Engineer: The target is a transposase IS200-like domain-containing protein from Lysinibacillus.

Target sequence: MENLNEPIQVIYYIVFVTRYKRAIFADKEATDLVKSALSNTQEKGILQINSLDIGDCYINLVCNCEPSKSPNQIVSILKRASYQAILKKMPSLNSLWARNVILRTFPISSNELDDFLMTIKRRG

Starting minibinder: SKREKQYEKLLDKILNFDLDKLEKKADKYLEKEKKKGKLKDGYIYYDIGENILKKLKKSGKKGKKIEKIAERIAKKYGISPSQVIETFIHVAFQ

In silico complex, binder last:
């Protein structure tokens, strides 16, 4: 079936890893805060989160986004919302996320996720 | 495929955009991103930009002109041409 009138959307597969791989999300309250904050970034026709998988030290999500939002803007929206939510529980936290992310338009395998996690340094 | 059809729509948008306006908007956007220290985020993969760049090479005179503008901007900001094409897409849809 061909749908030439479908609104233009880009599907992004995104992984964020906590700085130093801190197990922030082993805490259910932290996980719930971030889930709520990410849900609140959604805007119909602009940004929709299709799936959200939160591990102890990472977030693995799939979203649809209008083309007017750049990869940098999408990352900033999601990182800022989640960080601000975590500050409610951990007000002295200087940073939540490692700088490096995965963001692309095709699926991320579990092996690729594991490989990416290994690139992020733990605090010594 | 659905993904390929989306790429064709993105390509059409930038092929039909005013080139001077496109370059100006992209430069303004990239200058702002440079000031924030966000021009190069690690592991962000500009696969849309790469695919659109390939299609531009096959889009005649206008496509080659857009590619040339992208290469000039890429050199100016020390980023890849594919990242500049991604920028063109964002600013063309704003």

Analyst: Every structure and binding outcome here is a prediction, and nothing has been measured.

Engineer: The first variant is H90V+F93P, in the binder's fifth helix. H90 packs against target K69 and S70 and hydrogen-bonds to the S70 backbone, while F93 rests on target I8, P67 and S68. What happens?

Analyst: The predicted effect is strongly negative, with no reliable binding pose. Valine cannot make histidine's side-chain hydrogen bond, and proline removes an aromatic ring and tends to disrupt helices. Either edit could be responsible.

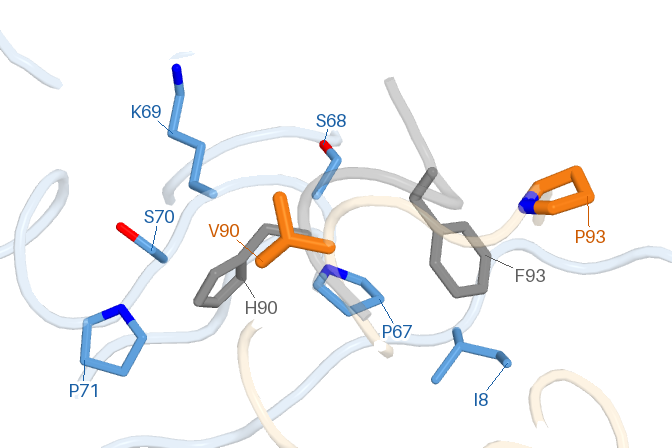
H90V+F93P near target I8 and P67 to P71, with old side chains in gray, new ones in orange and target residues in blue. Each close-up shows one of several predicted models, with close polar atoms joined by dashes; the text goes by what most predictions agree on, which may be fewer bonds.

Engineer: What about Y29L on the starting design? This tyrosine in the second helix hydrogen-bonds to target S70.

Analyst: Here the predicted effect is negative, so the start remains the running best. L29 keeps no consistent contact with the target. Losing the hydroxyl may matter in this particular background.

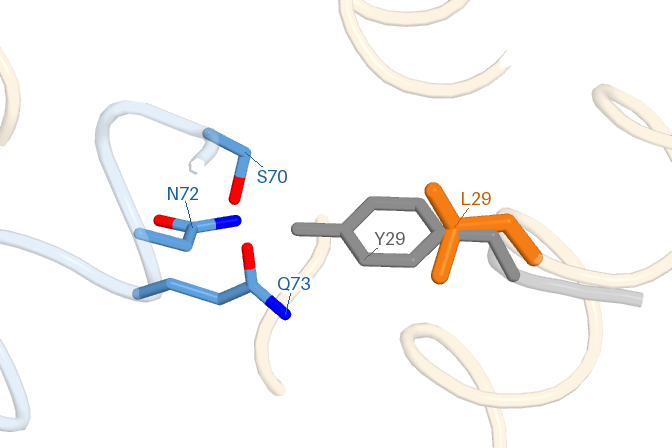
Y29L beside target S70, N72 and Q73.

Engineer: Next is K38E+D47E. The backbone of loop residue K38 hydrogen-bonds to target N72. D47, in the third helix, hydrogen-bonds to target T105 and its backbone, and packs against T105 and F106.

Analyst: The pair has a large negative predicted effect, and the binder cannot be placed with confidence. Glutamate may be too long for the bonds D47 makes, but the charge reversal at 38 could also contribute.

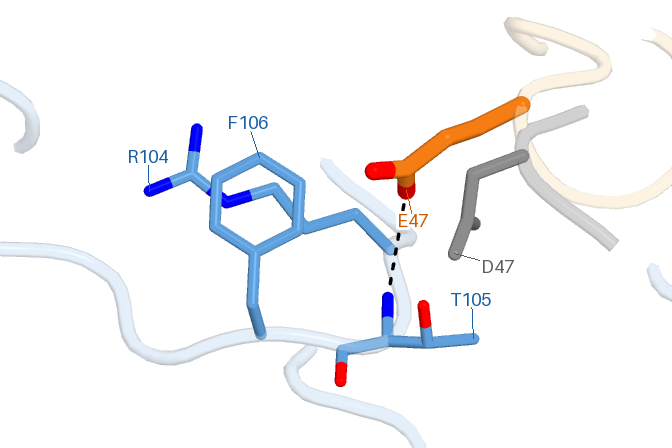
D47E with target R104, T105 and F106.

Engineer: How does D41I fare? This loop aspartate only grazes target N72 and R99.

Analyst: Its predicted effect is positive, making it the running best. I41 also touches the target only lightly, now reaching N100 and V101 too. Elsewhere, binder Y29 gains packing on target Q73, and binder K38 bonds to target S76 while nearing the like-charged R80. Binder R3 and Y7 each lose a bond to target T105, and binder H90 leaves target K69. The loop may be settling differently, though no single contact explains the gain.

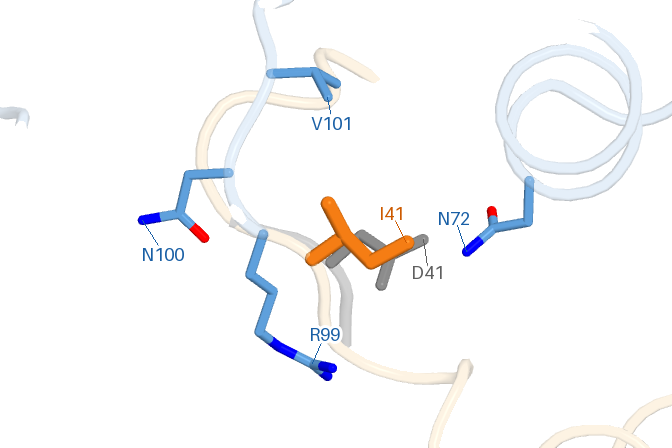
D41I among target N72, R99, N100 and V101.

Engineer: With I41 in place, consider R3F+Y29S. R3, in the first helix, hydrogen-bonds to the backbone of target T105. Y29 bonds to target S70 and packs on Q73.

Analyst: The predicted effect is about neutral, and neither edit is kept. Both new residues lack lasting target contacts. Binder Y46 loses its bond to target N72, while binder I44 and H90 gain packing on target P71 and K69, respectively. R3 and Y29 seem dispensable here, unless the edits offset each other.

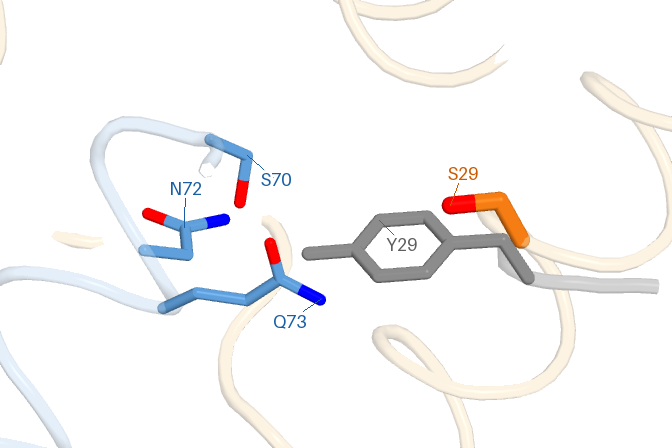
Y29S next to target S70, N72 and Q73.

Engineer: And Y46V? That loop tyrosine lies against target P71 and hydrogen-bonds to N72.

Analyst: It has a strongly negative predicted effect. V46 merely brushes target P71 and L103. Binder R3 gains contacts with target T105 and F106, but binder Y29, G37 and K38 lose contacts with target Q73, R99 and S76, respectively. Aromatic rings stack well on proline, and valine is probably too small to substitute.

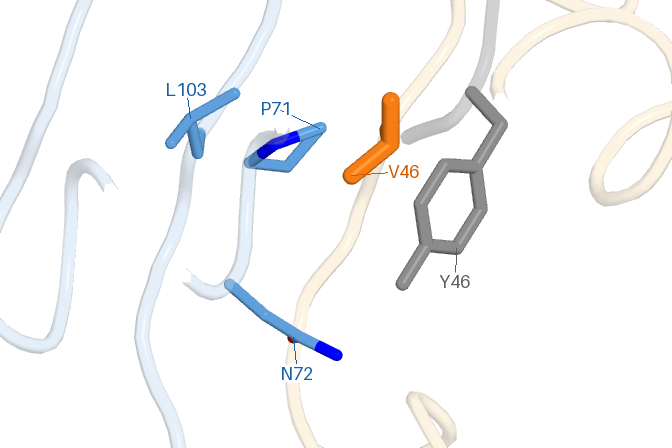
Y46V with target P71, N72 and L103.

Engineer: What does D47A do? The aspartate packs on target T105 and hydrogen-bonds to both its side chain and its backbone.

Analyst: The predicted effect is again large and negative, leaving no dependable pose. Alanine has no carboxylate to accept those bonds. Because this edit comes alone, it suggests that D47 is an anchor.

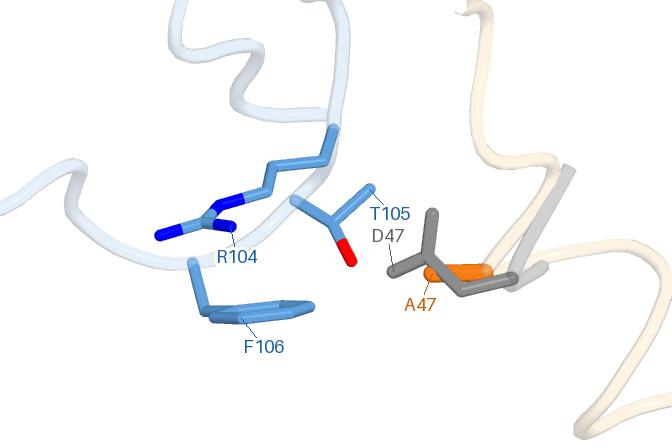
D47A facing target R104, T105 and F106.

Engineer: Y29L returns, now alongside I41. In this background Y29 bonds to target S70 and packs on Q73.

Analyst: This time the predicted effect is positive, and L29 joins the running best. Leucine still makes no persistent target contact, but the backbone of binder L39 gains a hydrogen bond to target N72. Perhaps leucine lets the I41 loop sit better. The same edit was unfavorable with D41, so its value appears to depend on context.

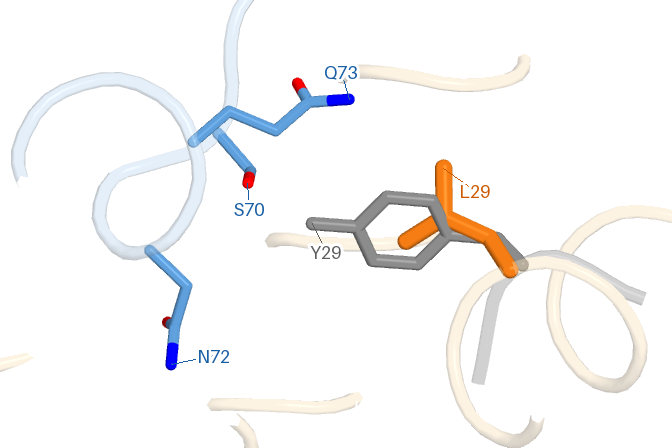
Y29L near target S70, N72 and Q73.

Engineer: Next comes I89D, in the fifth helix. The isoleucine makes only glancing contact with target P67.

Analyst: The predicted effect is sharply negative, and no trustworthy pose emerges. So light a contact hardly explains that. I89 may support the binder's own fold, or a charge may be costly in this partly enclosed spot.

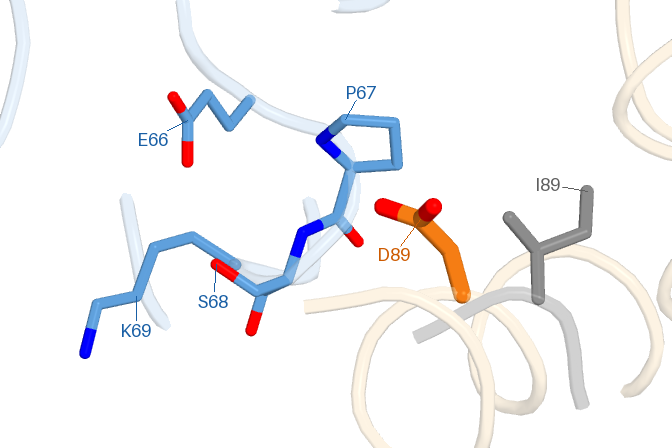
I89D overlaid on the earlier design's pose, near target E66 to K69.

Engineer: What about K38Y? K38 bonds through its backbone to target N72, and its positive charge sits near target R80.

Analyst: The result is a large negative predicted effect. Y38 keeps the backbone bond, but binder L39 loses its bond to target N72, and binder I41 stops packing on target R99. In this background, the ring may disturb the loop enough to outweigh any relief from charge repulsion.

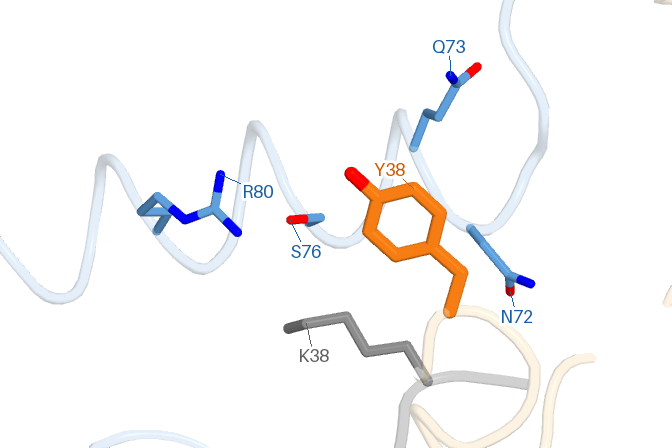
K38Y with target N72, Q73, S76 and R80.

Engineer: Then there is K55R, in the third helix, where the lysine has no regular contact with the target.

Analyst: The predicted effect comes out positive, so R55 is carried forward. Arginine makes no regular target contact either, and the interface offers no explanation. An influence on the binder's own helix is possible.

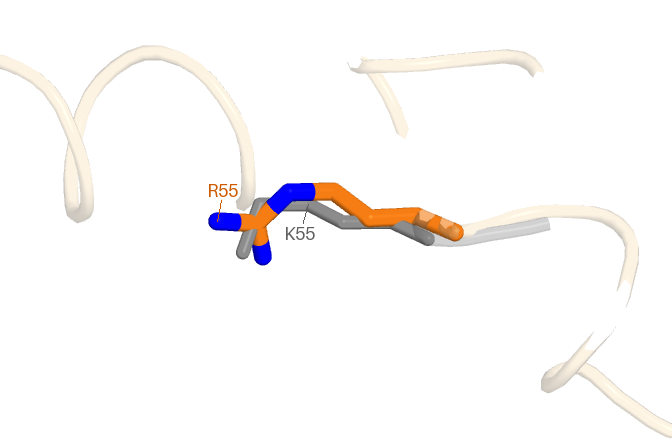
K55R, with no target residue close enough to be drawn.

Engineer: How about L39V+Y43H, both in the loop? The L39 backbone bonds to target N72. Y43 packs on target N100, I102 and F116, and pairs backbone to backbone with L103.

Analyst: Together their predicted effect is strongly negative, and the pose becomes uncertain. Histidine is smaller and more polar than tyrosine, so it may cover that largely hydrophobic patch poorly. Branched valine could also alter the loop's shape, and the two effects cannot be separated.

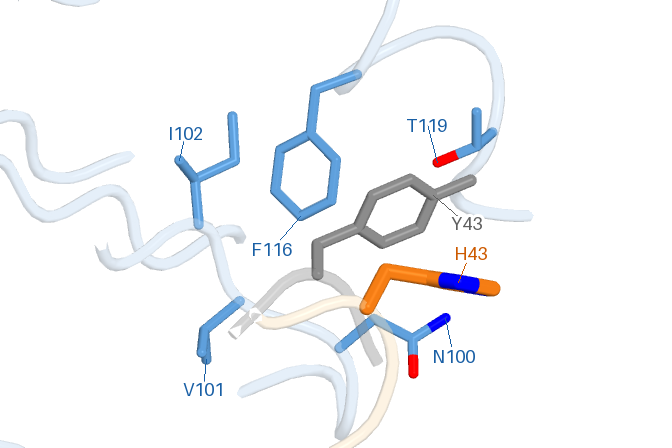
Y43H beside target N100, V101, I102, F116 and T119.

Engineer: Take I48P+H90F. I48, in the third helix, packs on target V10 and T105. H90 now packs on target S68, S70 and Q73, bonding to Q73 and the S68 backbone.

Analyst: This variant has a large negative predicted effect and no convincing pose. Proline could distort the helix right beside binder D47, while phenylalanine lacks histidine's hydrogen-bonding nitrogens. Neither can be singled out.

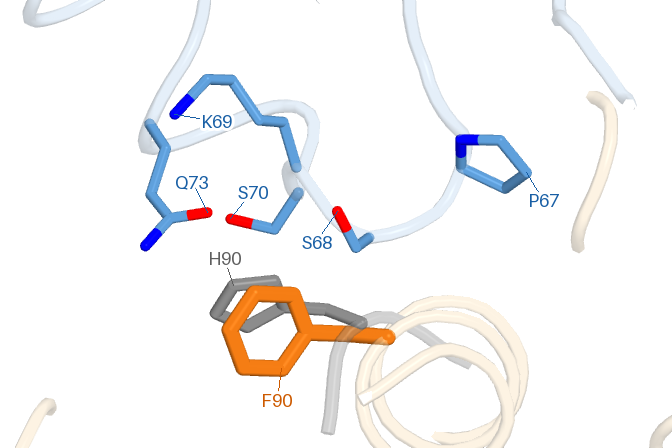
H90F with target P67 to S70 and Q73.

Engineer: What happens with K38Y now that R55 is present? K38 bonds to target S76 and, through its backbone, to N72.

Analyst: The predicted effect is strongly negative once more, this time without a reliable pose. R55 does not appear to make tyrosine acceptable here.

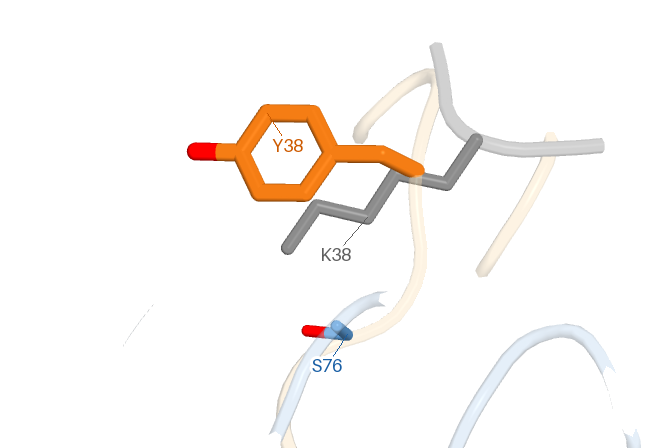
K38Y overlaid on the earlier design's pose, near target S76.

Engineer: And K38Y+E86Q? K38 has those same bonds to target N72 and S76, and E86, in the fifth helix, packs on target P71.

Analyst: The predicted effect is positive, and both edits enter the running best. Y38 packs on target N72 and S76 and bonds to S76, while Q86 lightly touches target Y12 and P71. Binder E33 gains bonds to target S70 and N72, though binder Y46 loses its bond to N72 and binder H90 leaves target S68.

This differs from the previous variant only by E86Q, so that edit makes the difference when Y38 is present. Removing a charge near target P71 may let the surrounding residues resettle. What E86Q does alone is unknown.

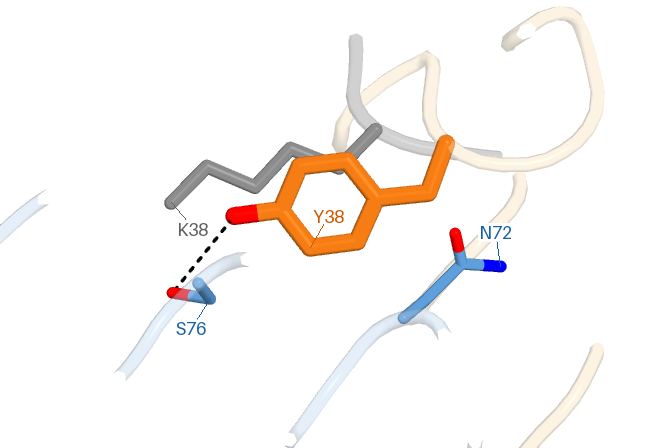
K38Y with target N72 and S76.

Engineer: On that design, what does D47L do? D47 retains its bonds to target T105 and packs on T105 and F106.

Analyst: Its predicted effect is heavily negative. The binder adopts a different pose, in which L47 has no stable target contact. Leucine is close to aspartate in size but cannot accept hydrogen bonds, so the polar tip seems to be what counts.

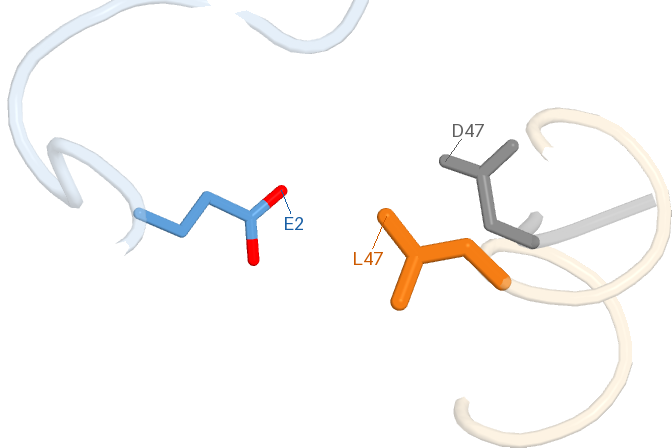
D47L near target E2, with the earlier binder overlaid on the variant's pose.

Engineer: Next is E33V, in the second helix. E33 hydrogen-bonds to target S70 and N72 and also packs on N72.

Analyst: A large negative effect is predicted, with no well-defined pose. Valine is short, nonpolar and less suited to helices. The bonds E33 gained have probably become an important part of the interface.

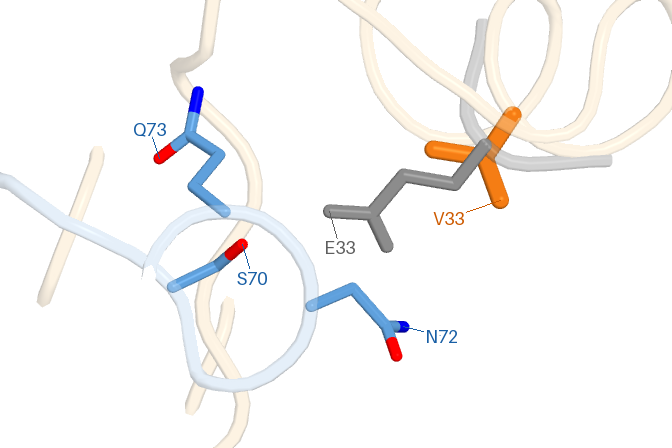
E33V overlaid on the earlier design's pose, by target S70, N72 and Q73.

Engineer: What of Y45H? This loop tyrosine pairs its backbone with target L103 and packs against R104.

Analyst: The predicted effect is strongly negative. The pose changes, and H45 holds no consistent target contact. Histidine could make the same backbone bond, so the loss suggests that tyrosine's larger ring helps hold the segment in place, perhaps by lying against the arginine.

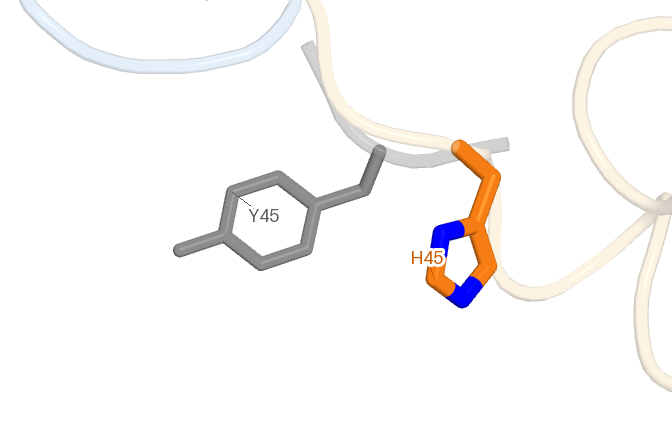
Y45H with the earlier binder overlaid on the variant's pose and no target residue close enough to be drawn.

Engineer: And L10V, in the first helix? The leucine packs on target I8 and P67.

Analyst: The predicted effect is negative by a wide margin. Binder V10 only skims target I8. Binder Q94 loses its bond to the backbone of target S68, although binder Q86 gains one to target Y12. Valine probably lacks the reach to fill this hydrophobic spot.

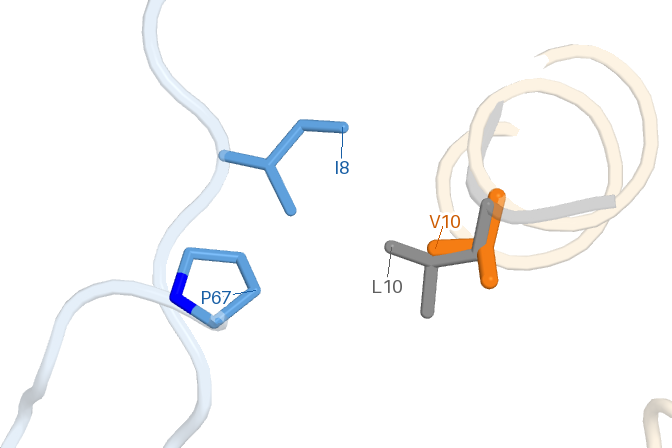
L10V beside target I8 and P67.

Engineer: Which design is best overall?

Analyst: The one carrying Y29L+K38Y+D41I+K55R+E86Q. Its modelled interface is confident, and its predicted effect relative to the start is strongly positive.

Final sequence: SKREKQYEKLLDKILNFDLDKLEKKADKLLEKEKKKGYLKIGYIYYDIGENILKRLKKSGKKGKKIEKIAERIAKKYGISPSQVIQTFIHVAFQ

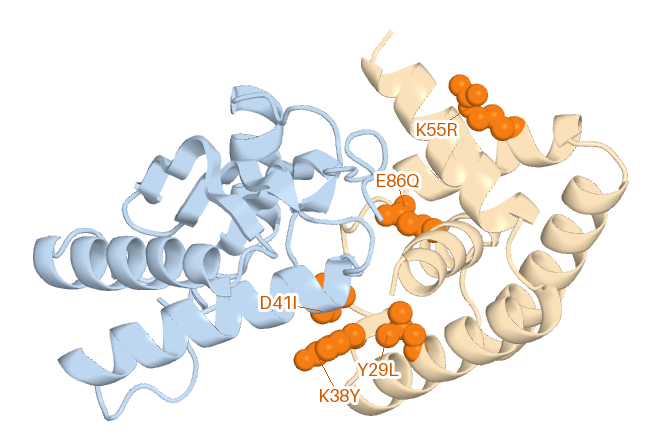
The final complex, with the target in pale blue, the binder in pale orange and side chains that differ from the start as orange spheres.

Engineer: So what does this target want from a binder?

Analyst: The predictions favor an extended segment, binder G42 to Y45, pairing its backbone with target V101 and L103. Its side chains are large and hydrophobic: Y43 over target I102 and F116, I44 on P71, V101 and L103, and Y45 against R104. Binder Y46 adds a ring on target P71. Just beyond, they favor aspartate at 47 to hydrogen-bond with target T105, and I48 packing on target V10.

Around target I8 and P67, the models prefer bulky nonpolar residues, binder L10 and F93. Along target P67 to S76 they favor hydrogen-bonding partners: binder E33, H90 and Y38, with the tyrosine favored only alongside Q86. Support for the side chains at 43, 48, 90 and 93 is less direct, since they change only in paired edits. I41, L29 and R55 improve the predictions with little or no direct contact.

The predictions argue against shrinking L10, Y45 or Y46, making E33 or D47 nonpolar, and putting an acidic residue at 89. Proline in the contacting helices also looks risky. Edits at 29 and 38 are best judged in their own background, because their predicted effects reverse as other positions change.